A binder to this face of the cold shock-like protein CspE from Priestia had to fit short strands rich in small residues, an exposed aromatic ring, and loops bearing flexible, positively charged lysines. The site thus mixed charge pairing, backbone hydrogen bonding and nonpolar packing.

Target sequence: MSKHKGTVKSFNQSKGSGSITPEDGSKEVFVHSNAIDHEEYKNLSEGQKVEFEIQEGAKGPSAIKVHPVD

Starting antibody Fv: VH: EVQLQESGPSLVKPSQTLSLTCSVTGDSITNDHWSWIRKFPGNKLEYMGYITSDGDTRYHPSLKSRISITRDTSKNQYYLQLNSVTTEDTATYYCASLFDFVWGAGTTVTVSS VL: DIVLTQSPATLSVTPGDSVSLSCRASQSVNNFLHWYQQKSHESPRLLIKYASDLDSGIPSRFSGSGSGTDFTLSINSVETEDFGMYFCQQDAEFPMTFGGGTKLEIK

HC and LC mark the binder's heavy and light chains, numbered sequentially along each chain rather than by an antibody scheme; residues without either mark, outside edit names, are the target's. All structures and binding effects here were computed, and none is an experimental finding. Each step edited the baseline, the best design up to that point.

## Step 1: HC Y50I and HC D100P

HC Y50, in CDR-H2, packed against target K59 and hydrogen-bonded to the backbone of A58 and G60, while HC D100, in CDR-H3, lay against K15. With Y50I and D100P in place, the binder was predicted to underperform the baseline. No reliable pose emerged. Losing the ring or constraining CDR-H3 with proline could each have been responsible, and both edits were dropped.

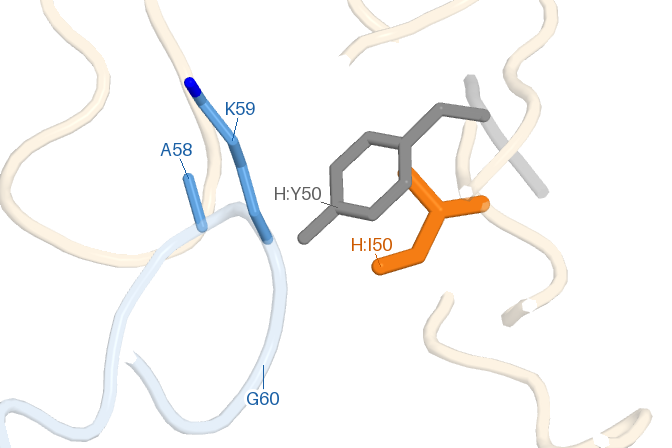
HC Y50I near target A58, K59 and G60, with the old side chain gray, the new one orange and target residues blue. These views use one predicted model apiece and draw its polar contacts as dashes; some don't hold up in repeat predictions, and the text doesn't count them.

## Step 2: HC S53L

HC S53, in CDR-H2, had no consistent contact with the target. S53L reinforced the predicted interaction and entered the baseline. The leucine packed against target E28, V29 and F30, probably covering nonpolar surface that serine could not reach. Hydrogen bonds also appeared from HC N31 to S10 and from HC H33 to the K59 backbone.

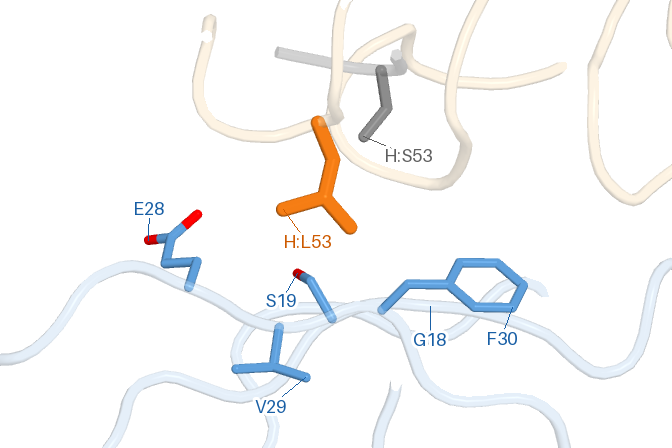
HC S53L near target G18, S19 and E28 to F30.

## Step 3: HC D100W

HC D100 rested against target K15. The computed binding outlook for D100W was negative, and the edit was discarded. Tryptophan still touched K15 and hydrogen-bonded to S17, but the pose shifted, separating K15 from HC V2 and from its salt-bridge partner HC D27. A bulky neutral ring apparently disturbed the acidic surroundings of this lysine.

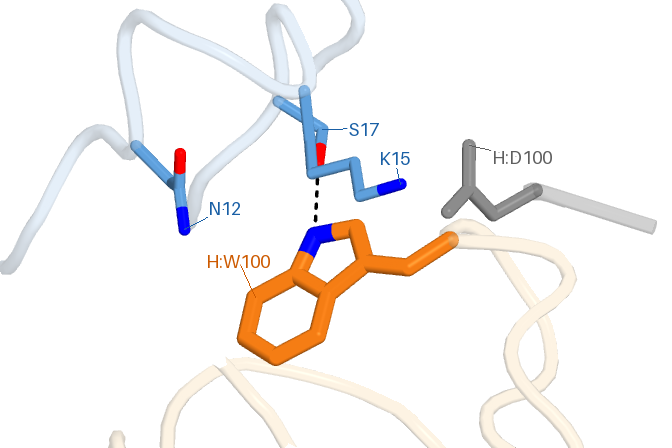
HC D100W near target N12, K15 and S17.

## Step 4: HC L98T and LC D55E

HC L98, in CDR-H3, packed against target K59 and hydrogen-bonded to it through its own backbone. LC D55, in CDR-L2, had no persistent target contact. The predicted affinity with L98T and D55E exceeded that of the baseline, so both were carried forward. Threonine kept the same interactions and glutamate gained none. The contacts did not explain the improvement, and neither edit could be credited alone.

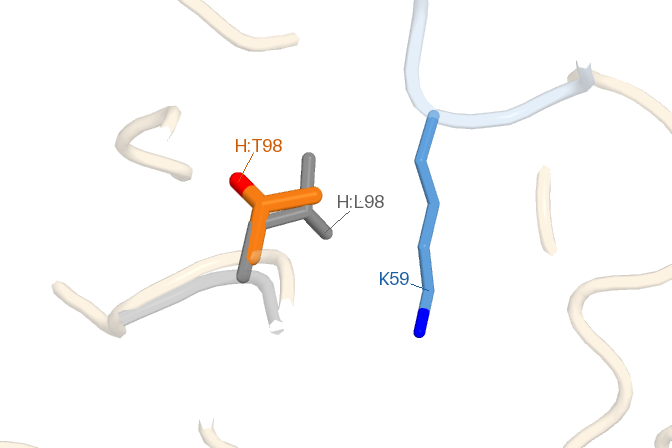
HC L98T beside target K59.

## Step 5: HC H33S

HC H33, in CDR-H1, hydrogen-bonded to the backbone of target K59 and packed against G60. Against the baseline, H33S was predicted to leave a much poorer binder and was rejected. Serine only grazed K59, and HC Y50 and HC L53 lost packing on G60 and E28, respectively. Despite gains elsewhere, serine seemed too short to replace a ring that both filled space and reached the backbone.

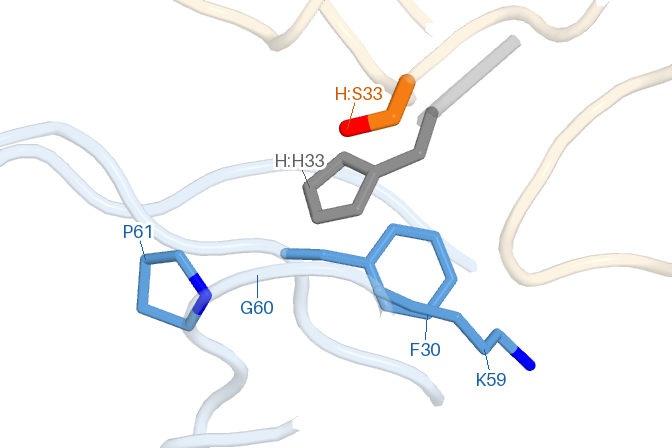
HC H33S near target F30 and K59 to P61.

## Step 6: HC N31Y

HC N31, in CDR-H1, hydrogen-bonded to target S10. With N31Y in place, the modelled binder fell behind the baseline, and asparagine stayed. Tyrosine lay against S10 without the hydrogen bond, suggesting that a compact polar partner suited this serine better than a large ring.

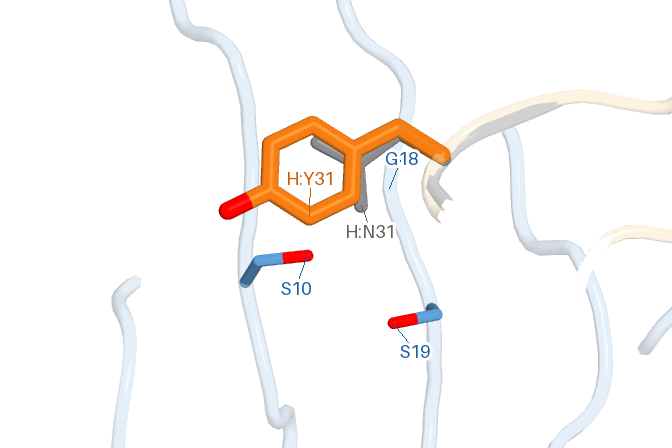
HC N31Y near target S10, G18 and S19.

## Step 7: HC L53F

HC L53 packed against target E28, V29 and F30. L53F severely undermined the predicted interaction and was not kept. Phenylalanine touched S19 and F30 but left E28 and V29. Other contacts rearranged: HC N31 traded its S10 hydrogen bond for one to S17, and HC H33 and HC Y50 came off G60. The rigid ring probably could not fit where leucine had.

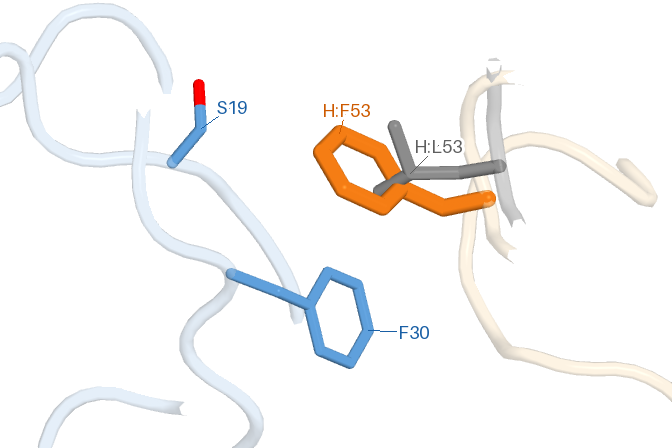
HC L53F near target S19 and F30, with the old binder laid onto the new pose.

## Step 8: HC D27T

HC D27, in CDR-H1, packed against target K15 and formed a salt bridge with it. For D27T, the predicted binding outlook was unfavorable, so aspartate was retained. Threonine merely brushed N12. New contacts from HC D32 to F30 and HC D100 to S17 apparently did not make up for the lost charge pair.

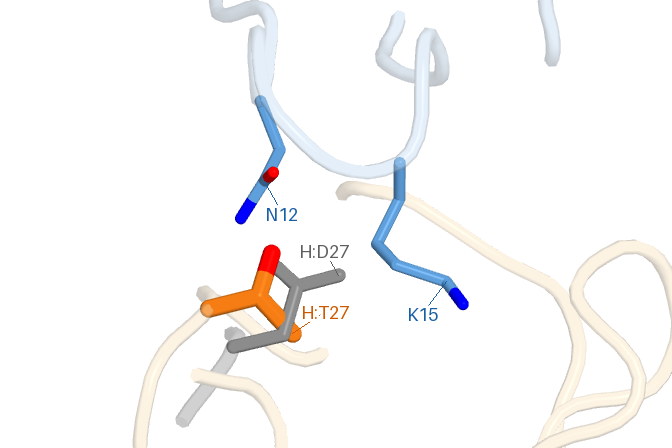
HC D27T near target N12 and K15.

## Step 9: HC D54S

HC D54, in CDR-H2, lay against target K27 without a salt bridge. The computed affinity conferred by D54S surpassed that of the baseline, and the edit was adopted. Serine made only glancing contact with K27 and E28, while HC H33 gained packing on P61. Removing an unpaired carboxylate near acidic E28 may have eased repulsion or the cost of shedding water.

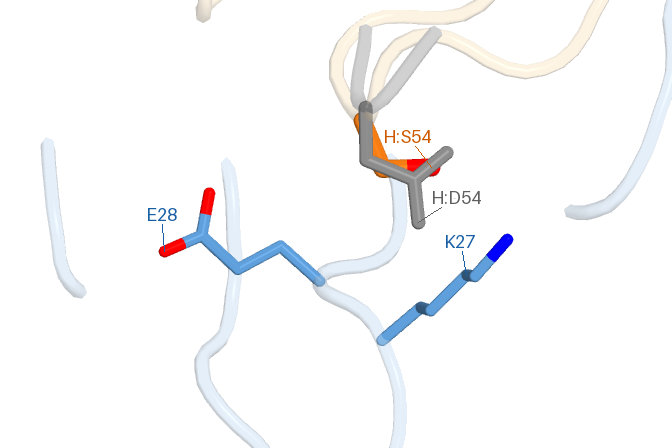
HC D54S near target K27 and E28.

## Step 10: LC M96L

LC M96, in CDR-L3, packed against target A58. Relative to the baseline, M96L was predicted to leave binding about unchanged, and methionine remained. Leucine touched A58 and K59, but HC Y50 and HC R58 lost their hydrogen bonds to the A58 backbone. The gain and losses may have offset each other.

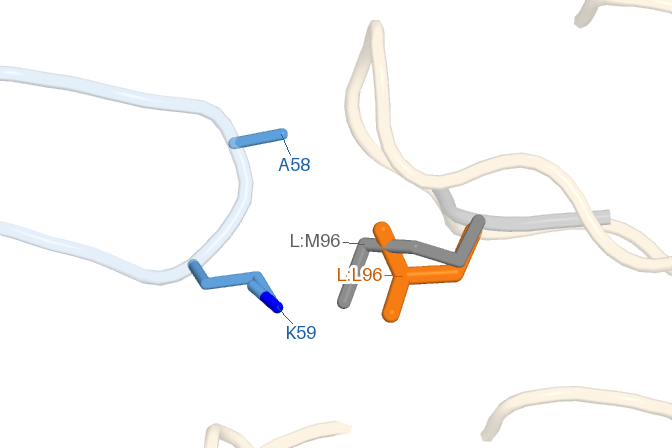
LC M96L near target A58 and K59.

## Step 11: HC L53M and LC M96V

HC L53 by now covered target S19, E28, V29 and F30, and LC M96 touched A58. With L53M and M96V in place, the binder was predicted to underperform the baseline by a wide margin, and neither was kept. Methionine preserved leucine's contacts, whereas valine scarcely reached A58 or K59. The hydrogen bonds to A58 vanished again, but that had been tolerated with M96L. Valine's shortness or methionine's flexibility might have been the cause; the pair did not distinguish them.

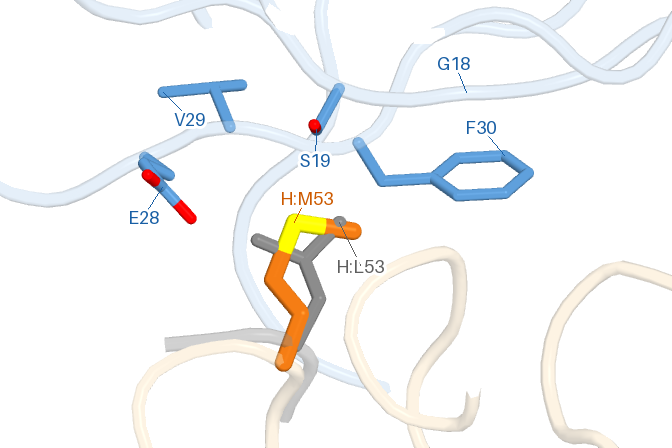
HC L53M near target G18, S19 and E28 to F30.

## Step 12: HC F99A

HC F99, in CDR-H3, packed against target F30 and K59. Due to F99A, the modelled interaction was greatly weakened, and the edit was discarded. Alanine touched only F30, and HC H33, HC L53 and HC R58 each lost a contact. The ring had probably filled the space between the target's phenylalanine and the nonpolar stem of its lysine.

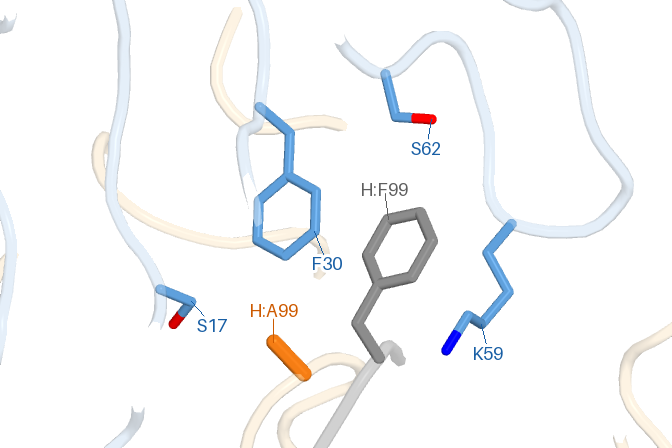
HC F99A near target S17, F30, K59 and S62.

## Step 13: HC D27R and HC D56W

HC D27 hydrogen-bonded to target N12 and formed a salt bridge with K15, while HC D56, in CDR-H2, formed one with K27. The predicted outlook for D27R with D56W was strongly negative, and the baseline stood. Arginine hydrogen-bonded to S17 instead, tryptophan hardly met K27, and HC D32 also lost its salt bridge with K15. Broken charge pairing at both lysines was the likely cause, though each edit's share was unknown.

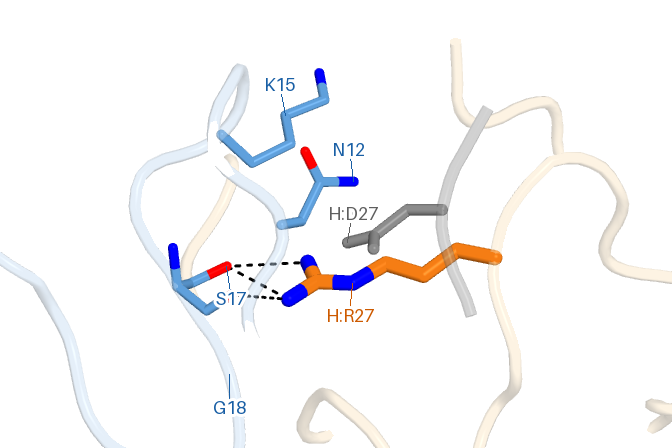
HC D27R near target N12, K15, S17 and G18.

## Step 14: HC F99D

HC F99 lay against target F30 and K59. The affinity expected from F99D trailed far behind that of the baseline, so phenylalanine stayed. Aspartate only skimmed K15, H32 and K59, forming no salt bridge, and the HC H33 hydrogen bond moved from the K59 backbone to that of P61. Together with F99A, this suggested a need for nonpolar bulk, even with lysines nearby.

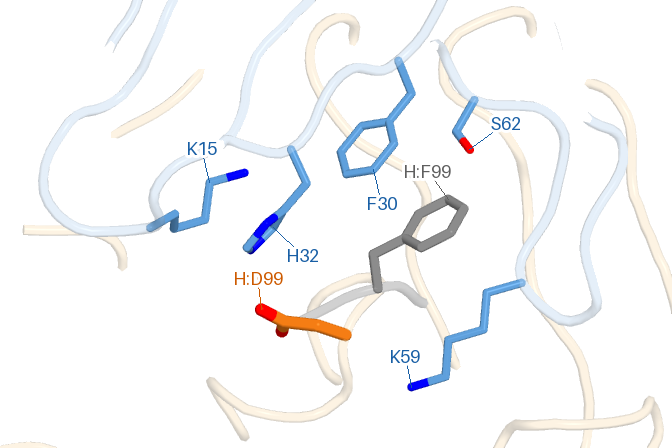
HC F99D near target K15, F30, H32, K59 and S62.

## Step 15: LC F32E

LC F32, in CDR-L1, made no lasting target contact. Against the baseline, F32E was predicted to give an essentially equivalent binder and was not adopted. Glutamate likewise found no partner, although HC T98 lost its backbone hydrogen bond to target K59. The position was probably too distant for the added charge to help.

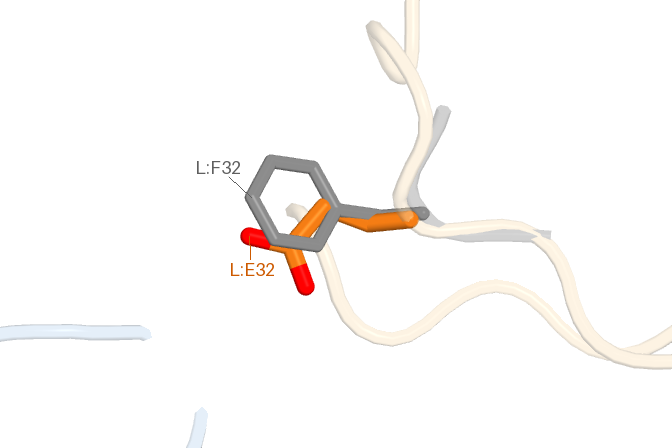
HC-paired light chain at LC F32E, with no target residue close enough to be drawn.

## Step 16: HC Y50F

HC Y50 hydrogen-bonded to the backbone of target A58 and G60 and packed against K59 and G60. With Y50F in place, the binder roughly matched the baseline in the prediction, and tyrosine was retained. Phenylalanine kept the packing without the hydrogen bonds, and HC R58 also lost its bond to A58. The hydroxyl therefore appeared to add little beyond the ring.

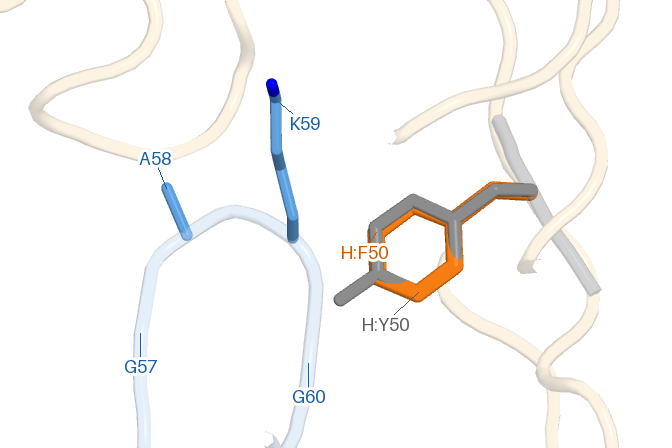
HC Y50F near target G57 to G60.

## The resulting design and its interface

The best design, reached at step 9, carried HC S53L, HC D54S, HC L98T and LC D55E. It was predicted to bind far better than the start, with a confidently modelled interface.

Final sequence: VH: EVQLQESGPSLVKPSQTLSLTCSVTGDSITNDHWSWIRKFPGNKLEYMGYITLSGDTRYHPSLKSRISITRDTSKNQYYLQLNSVTTEDTATYYCASTFDFVWGAGTTVTVSS VL: DIVLTQSPATLSVTPGDSVSLSCRASQSVNNFLHWYQQKSHESPRLLIKYASDLESGIPSRFSGSGSGTDFTLSINSVETEDFGMYFCQQDAEFPMTFGGGTKLEIK

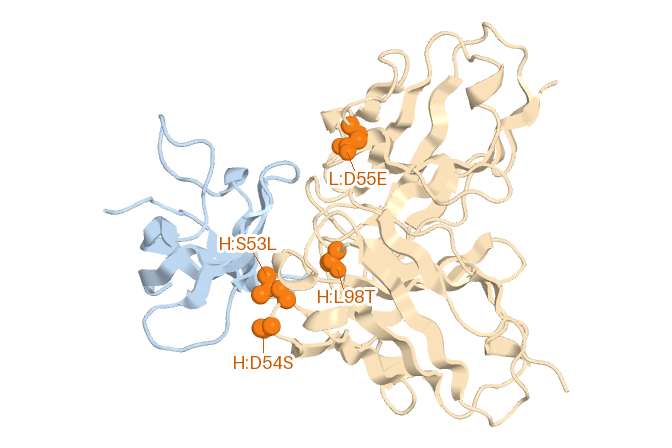
The final complex, with the target pale blue, the binder pale orange and side chains that differ from the start as orange spheres.

The predictions favored a snug core around target F30 and the A58 to P61 loop. That meant a medium, branched aliphatic side chain at HC 53, nonpolar bulk such as phenylalanine at HC 99, and histidine at HC 33 to reach the backbone. Either tyrosine or phenylalanine served at HC 50, and methionine or leucine at LC 96.

Around this core, the favored design paired acids with the target's lysines: HC D27, HC D32 and HC D100 with K15, HC D56 with K27, and LC D91 with K59. Of these, only HC 27 and HC 100 were edited alone, and both preferred aspartate. Compact, neutral polar residues were favored at HC 31 and HC 54.

The predictions argued against large rings at HC 31, HC 53 and HC 100, against shrinking HC 33 or HC 99, and against acids at HC 54 and HC 99, where no salt bridge formed.